# Designing a minibinder against carboxymuconolactone decarboxylase

The target is a bacterial carboxymuconolactone decarboxylase, possibly a single domain of it.

Target sequence: MAIAGTQAARRKPMAENDELRDKALEVMVQLFGGGVKGEAMPARELAPEFFELASTFCFGGFWARPGLDLRSRSLCTVAQLAALGRSDELKIHLQGALNLGVSREELLEVLMQTSQYTGIPAAVAALNAAAEVLAPA

Starting binder, 91 residues: DKFQKLLEAMADIMENDGNEEKIEKIFKEIRKLFKKFMKEKGLSSDKITDKIFKKVVRLLAKLYEKRKDKGDDKVLKESIDSLVFILQLNV

The two are predicted to dock like this:
């Protein structure tokens, strides 16, 4: 019998890049550890390597870069998702921004400001989605 | 919530005496909750290594302690959903 564990241990460098994954995990805990507005992803069963690569790339490769702090990156991400009409991802990142200490009022300002370059209908859609996360108790 | 109480217990041990035997018992309990929750959702946890699982749990415990000390009520709302979401993305 071939030693399957040994063959698995020689697999892709991405699985062996502990430093990048550690950075991604630290970012993800800060963003999502205080609460999350996302569902578990059954699609992980279909393509587990994709989700590992995507999360490591996104959070370890860019969010963890020192040139901009997490709070600022979160504000940029919220604005970007609002502009793209990505309501599910927007809700996830609105909660993430709250977990980082961004205020409800600050997030509303970001969403309202998107109207100037994305149009009022897109900003209204983003505000409607945001009501599920930012509404008072 | 049982998960938040387990995280609080782990954070306390990590900060005070660092007893690895006690920490391992808490990992065992958290893993049990995690597997039960994944099963109820119809999800497999087979690809999540013990190393990654423990690393995320320790990070969550540190976050909980920081936020509890500041009196931030948001700390008290941590749930197993956060653990599952993070591990699923790593996924």
């Amino acid at each position: 019998m071939a030693i399957a564990g040994t063959q698995a241990a020689r697999r892709k460098p991405m699985a062996e890049n502990d430093e990048l994954r550690d950075k991604a995990l630290e970012v993800m805990v800060q963003l999502f550890g205080g609460g999350v507005k996302g569902e578990a992803m059954p699609a992980r069963e279909l393509a587990p390597e994709f989700f590992e690569l995507a999360s490591t790339f996104c959070f370890g490769g860019f969010w963890a870069r020192p040139g901009l702090d997490l709070r600022s990156r979160s504000l940029c991400t919220v604005a970007q998702l609002a502009a793209l009409g990505r309501s599910d991802e927007l809700k996830i990142h609105l909660q993430g921004a709250l977990n980082l200490g961004v205020s409800r009022e600050e997030l509303l300002e970001v969403l309202m400001q998107t109207s100037q370059y994305t149009g009022i209908p897109a900003a209204v859609a983003a505000l409607n989605a945001a009501a599920e996360v930012l509404a008072p108790a | 919530d049982k998960f938040q109480k387990l995280l609080e217990a782990m954070a306390d041990i990590m900060e005070n005496d660092g007893n690895e035997e006690k920490i391992e018992k808490i990992f065992k309990e958290i893993r049990k909750l995690f597997k039960k929750f994944m099963k109820e959702k119809g999800l497999s946890s087979d690809k999540i290594t013990d190393k990654i699982f423990k690393k995320v749990v320790r990070l969550l415990a540190k976050l909980y302690e920081k936020r509890k000390d500041k009196g931030d009520d948001k700390v008290l709302k941590e749930s197993i959903d956060s653990l599952v979401f993070i591990l699923q993305l790593n996924v």

The site spans the target's helical stretch from Asp18 to Phe32, the glycine-rich loop after it, and further helical residues including Arg44, Ser55 and Ile92. The binder approaches mainly with helices 3 and 4. Every structure and outcome here is computed rather than measured.

Each candidate is compared with the parent sequence, the best design so far. Residues belong to the binder unless marked as the target's.

## p.Phe85Leu and p.Gln88Asp

Q: Does this pair raise predicted binding?

A: It doesn't; it lowers it sharply. In the parent's helix 4, Phe85 lies against target Phe32, Val36 and Ile92, and Gln88 against target Arg44. The candidate has no reliable placement, so we cannot tell whether the lost ring or the added charge matters more.

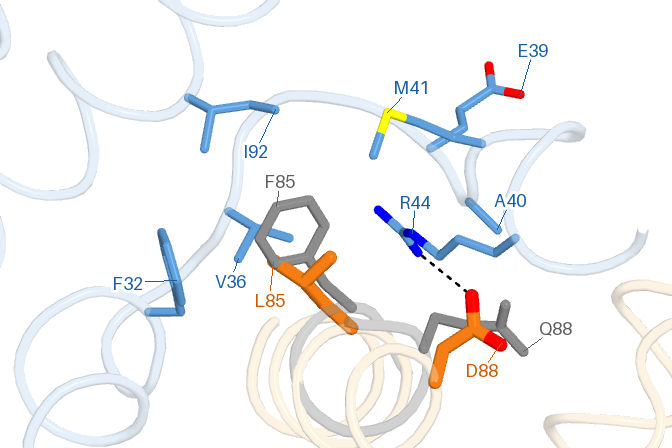
Replacements p.Phe85Leu and p.Gln88Asp near target Phe32, Val36 and Arg44, with old side chains gray, new ones orange and target residues blue. The close-ups each come from a single predicted structure, whose polar contacts are dashed; the discussion ignores those that don't recur across predictions.

## p.Ile52Val and p.Arg67Tyr

Q: What is the expected outcome relative to the parent sequence?

A: Binding is likely improved, and both replacements carry forward. These helix 3 positions keep their contacts: Val52 touches target Arg21, and Tyr67 hydrogen-bonds to target Asn99's backbone. Elsewhere, Gln88 gains hydrogen bonds to the backbone of target Glu39 and Met41. These may help, but neither replacement can be credited alone.

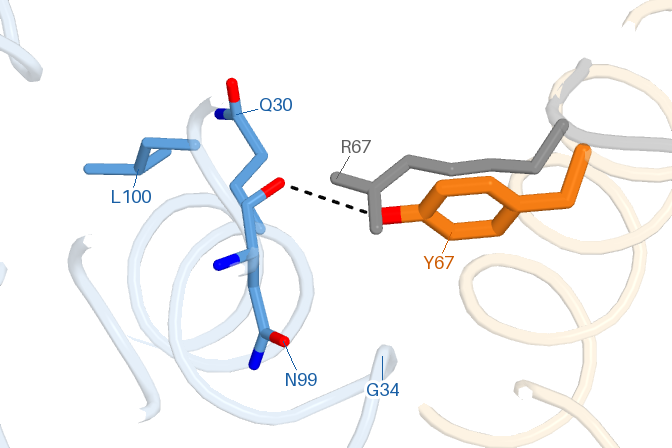
Replacement p.Arg67Tyr near target Gln30, Gly34 and Asn99.

## p.Phe85Leu and p.Val91Tyr

Q: Should we prioritize this candidate for synthesis?

A: No; predicted binding falls steeply. Leu85 keeps target Phe32 and Val36 but loses Gly38 and Ile92, suggesting that leucine underfills this greasy patch. At the binder's tail, Tyr91 trades valine's packing against target Pro48, Glu49 and Glu52 for a backbone hydrogen bond to target Arg44.

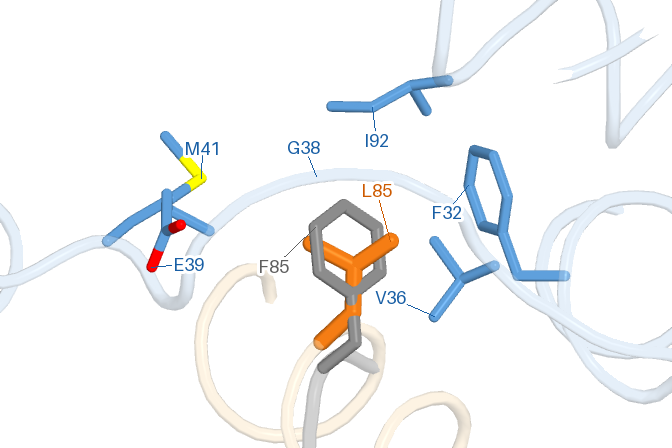
Replacement p.Phe85Leu near target Phe32, Val36 and Ile92.

## p.Lys39Asp and p.Val56Ala

Q: Would these replacements be worth keeping?

A: No, modelled binding declines. Position 39 in helix 2 makes no lasting target contact either way. Ala56 in helix 3 still touches target Leu25, though presumably with less nonpolar surface than valine. Three hydrogen bonds elsewhere, to target Glu39 and Arg44, also disappear.

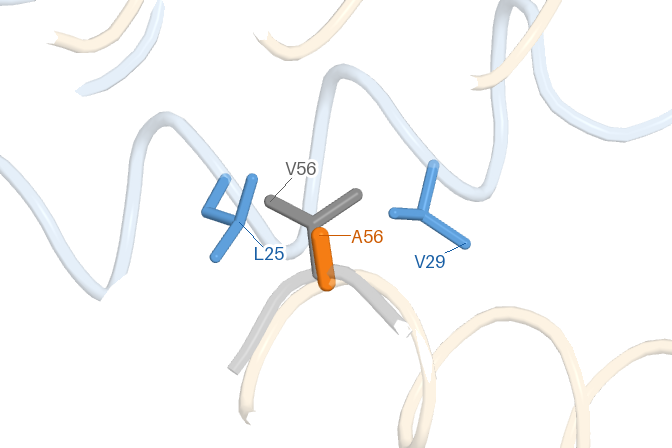
Replacement p.Val56Ala near target Leu25 and Val29.

## p.Ser82Val and p.Leu89Tyr

Q: Is this variant predicted to bind worse?

A: Yes, far worse, with no dependable docking. In the parent's helix 4, Ser82 hydrogen-bonds to target Phe32's backbone, while Leu89 nestles against target Met41, Phe51 and Ser55. Valine lacks serine's hydroxyl, and tyrosine may crowd leucine's space.

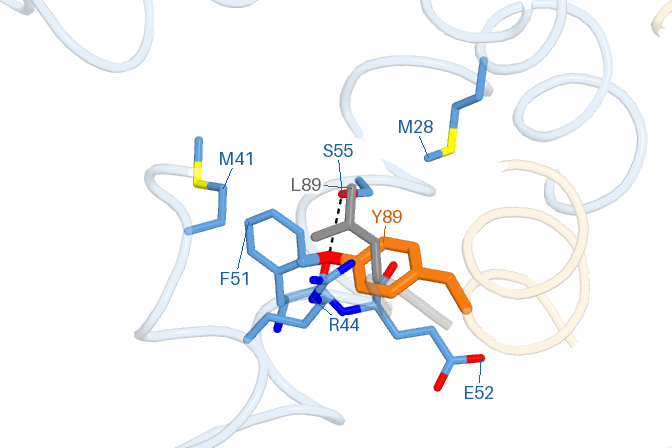
Replacement p.Leu89Tyr near target Met41, Phe51 and Ser55.

## p.Leu43Phe and p.Phe85Leu

Q: Might we expect poorer binding here?

A: Yes, much poorer, and the binder's position becomes uncertain. The parent's loop residue Leu43 touches target Ala40 and Glu45. Leu85 has now fared badly with three different partners, which points to the missing aromatic ring without isolating it.

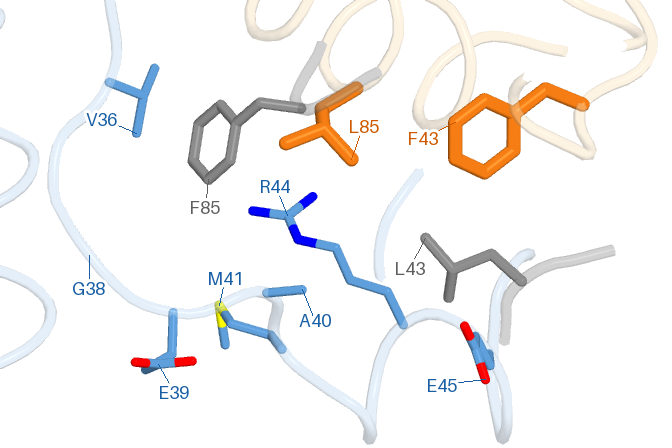
Replacements p.Leu43Phe and p.Phe85Leu near target Val36, Ala40 and Glu45.

## p.Val56Met and p.Phe85Glu

Q: Do these replacements raise computed binding?

A: They don't; it drops greatly. The binder shifts, Met56 leaves target Leu25 and only grazes target Val29, and Glu85 holds no steady contact. A carboxylate is probably a poor match for the hydrophobic patch that phenylalanine covers.

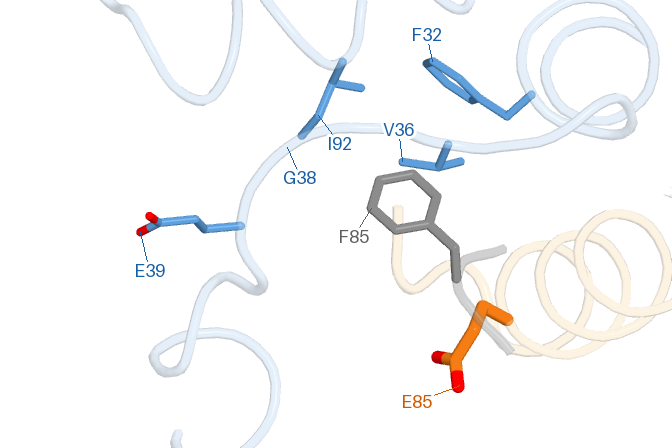
Replacement p.Phe85Glu near target Phe32, Val36 and Ile92.

## p.Val56Thr and p.Leu89Lys

Q: How should this candidate compare with its parent?

A: Binding is likely severely impaired, and no trustworthy complex emerges. Both replacements put polar groups where the parent offers hydrocarbon: Val56 faces target Leu25, and Leu89 faces target Met41 and Phe51. Burying a hydroxyl or a charge there would plausibly be costly.

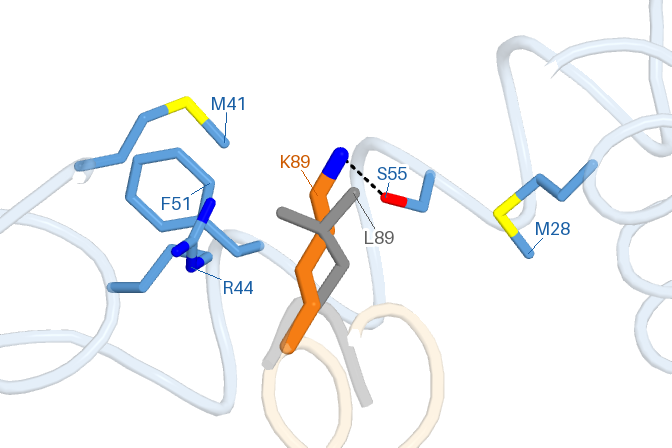
Replacement p.Leu89Lys near target Met41, Phe51 and Ser55.

## p.Lys41Gln and p.Ile86Val

Q: Does this pair deserve priority?

A: No; predicted binding falls sharply, leaving no credible arrangement. In the parent, Lys41 of helix 2 touches target Ala40, and Ile86 of helix 4 meets target Met28, Val29 and Phe32. Losing a charge and a methyl group seems modest, and the contacts don't explain so large a drop.

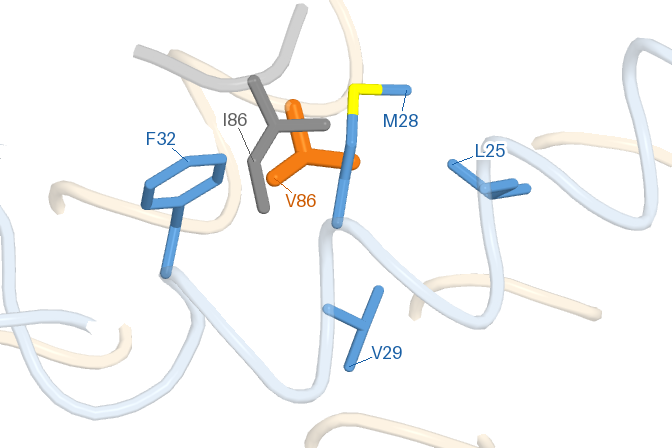
Replacement p.Ile86Val near target Met28, Val29 and Phe32.

## p.Lys55Asn and p.Glu78Asp

Q: If adopted, would these earn their place?

A: No, expected binding declines. In helix 3, Asn55 keeps target Leu25 and hydrogen-bonds to target Asp22, but gives up lysine's salt bridge with target Glu26. In helix 4, the shorter Asp78 loses a faint touch on target Gly35 and Val36. Both charge and reach may matter.

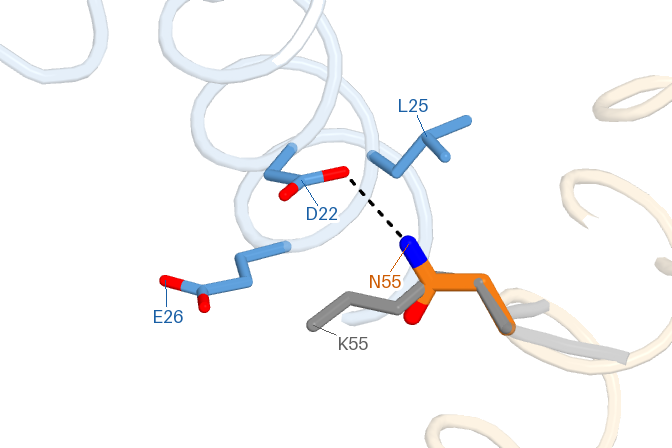
Replacement p.Lys55Asn near target Asp22, Leu25 and Glu26.

## p.Leu43Val and p.Leu59Ile

Q: Does this variant bind worse in the model?

A: Yes, far worse, without a convincing placement. The parent's Leu59, in helix 3, rests on target Leu25, Glu26 and Val29. Both replacements stay hydrophobic but branch nearer the backbone, so shape may be the problem, here or in the loop at position 43.

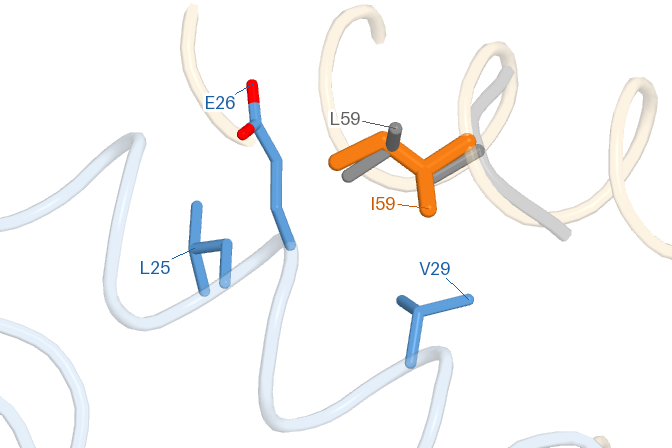
Replacement p.Leu59Ile, laid onto the parent's pose, near target Leu25, Glu26 and Val29.

## p.Ala9Leu and p.Val91Gly

Q: Might this candidate be expected to bind more poorly?

A: No; it should bind better, and it becomes the parent sequence. Position 9 in helix 1 has no steady target contact before or after. Gly91 gives up valine's packing and just brushes target Arg21 and Arg44. Meanwhile, Tyr64 and Ser82 gain hydrogen bonds to target Gly33's backbone, and Leu89 exchanges target Phe51 for Met28. A smaller tail may let the binder settle differently, though Leu9 could contribute through the fold.

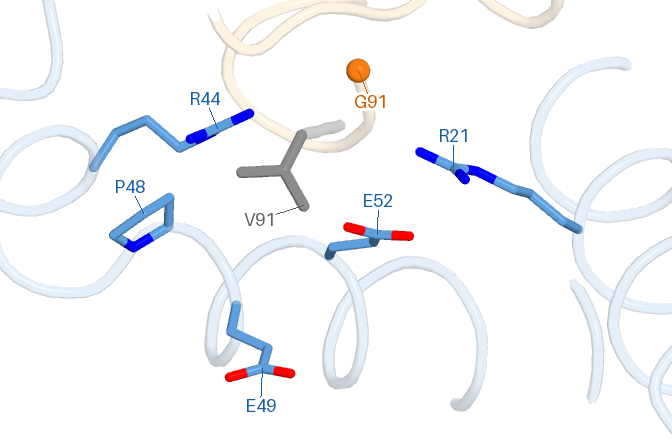
Replacement p.Val91Gly near target Arg21, Arg44 and Pro48.

## p.Leu7Arg and p.Leu60Met

Q: Does predicted binding rise with this pair?

A: It doesn't; it plunges, and docking becomes unreliable. The parent's Leu60, in helix 3, touches target Val29, while Leu7 in helix 1 makes no lasting target contact. Arginine might disturb the binder's own packing, or flexible methionine might fit less well.

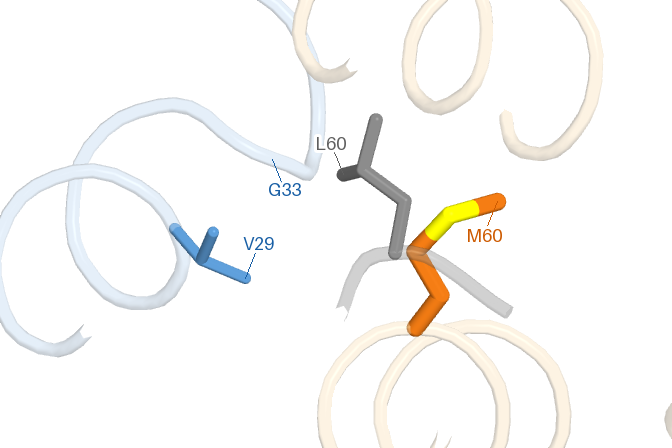
Replacement p.Leu60Met near target Val29 and Gly33.

## p.Leu43Ile and p.Leu60Arg

Q: What outcome do we expect against the parent?

A: Binding is likely much impaired. Ile43 touches target Ala40 instead of Glu45. Arg60 abandons target Val29 and hydrogen-bonds to target Gly33's backbone, while Tyr64 loses its bond there. The new polar contact may be poor compensation for those losses.

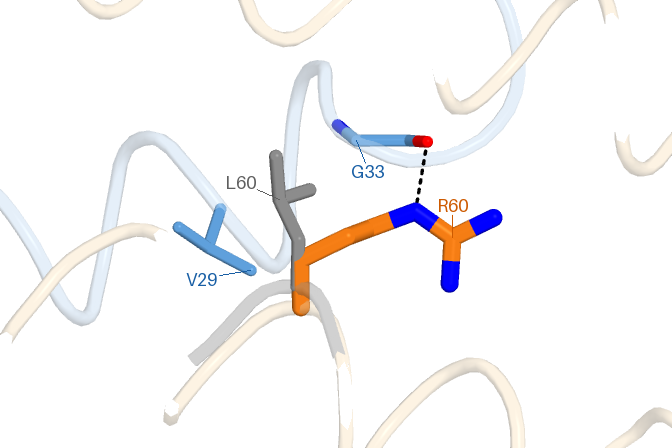
Replacement p.Leu60Arg near target Val29 and Gly33.

## p.Val56Ala and p.Val75Gln

Q: Should this candidate be among those we make?

A: No; computed binding falls steeply, with no reliable pose. Alanine again trims the side chain facing target Leu25, while glutamine puts a longer, polar group where helix 4's Val75 meets target Gly34. Either could loosen the fit.

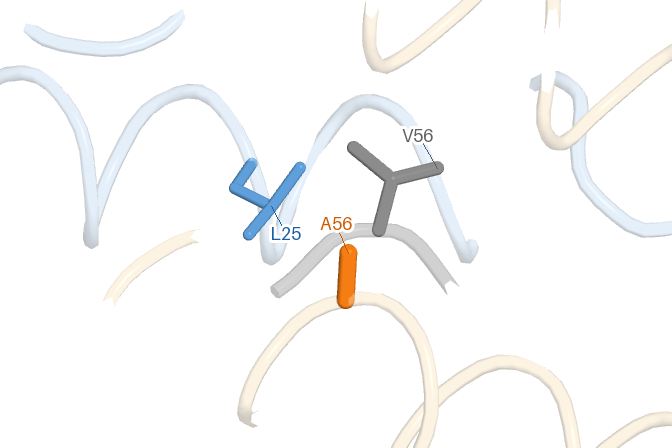
Replacement p.Val56Ala near target Leu25.

## p.Lys51Arg and p.Ile86Val

Q: Would this pair be worth keeping for binding?

A: Not especially; predicted binding barely changes, so the parent stays. In helix 3, Arg51 keeps lysine's salt bridge with target Asp18 and adds one with target Asp22. Val86 retains target Met28 and Phe32 but loses Val29. The effects may cancel or both be small. Valine is tolerable in this setting, so it need not explain the earlier drop alongside p.Lys41Gln.

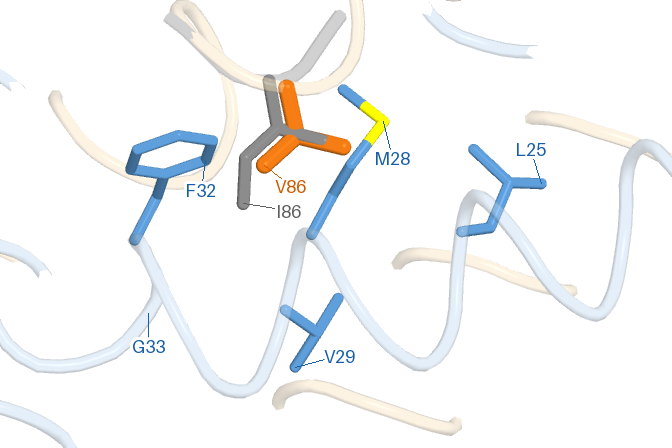
Replacement p.Ile86Val near target Met28, Val29 and Phe32.

## What this target wants from a binder

The best design carries p.Ala9Leu, p.Ile52Val, p.Arg67Tyr and p.Val91Gly. It is predicted to bind far better than the start, with a confidently modelled interface.

Final sequence: DKFQKLLELMADIMENDGNEEKIEKIFKEIRKLFKKFMKEKGLSSDKITDKVFKKVVRLLAKLYEKYKDKGDDKVLKESIDSLVFILQLNG

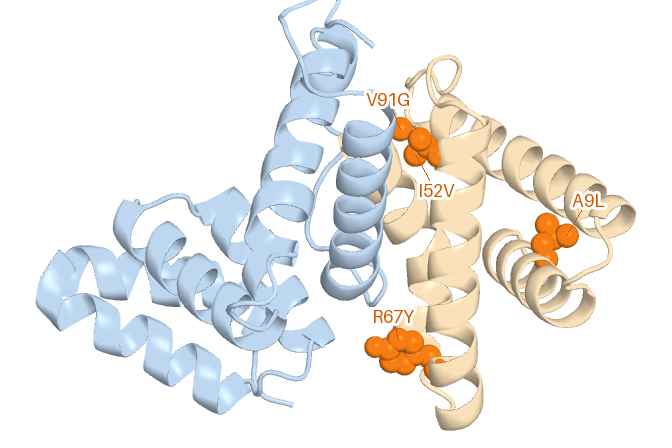
The final complex, with the target pale blue, the binder pale orange and side chains that differ from the start as orange spheres.

Because replacements come in pairs, lessons about single positions remain inferences. The predictions favor a hydrophobic face, with Val56, Leu59 and Leu60 covering target Leu25 and Val29. They favor aromatic Phe85 against target Phe32, Val36 and Ile92, with aliphatic side chains at 86 and 89 beside target Met28.

Around that core, they favor positive residues at 51 and 55 near the target's acidic helix, and hydroxyls at 64 and 82 that bond to the exposed backbone around target Gly33. Leucine suits loop position 43, and the tail needs no side chain at 91.

The predictions argue against shrinking Phe85, putting polar or charged groups into the hydrophobic face, and assuming that one greasy side chain can stand in for another.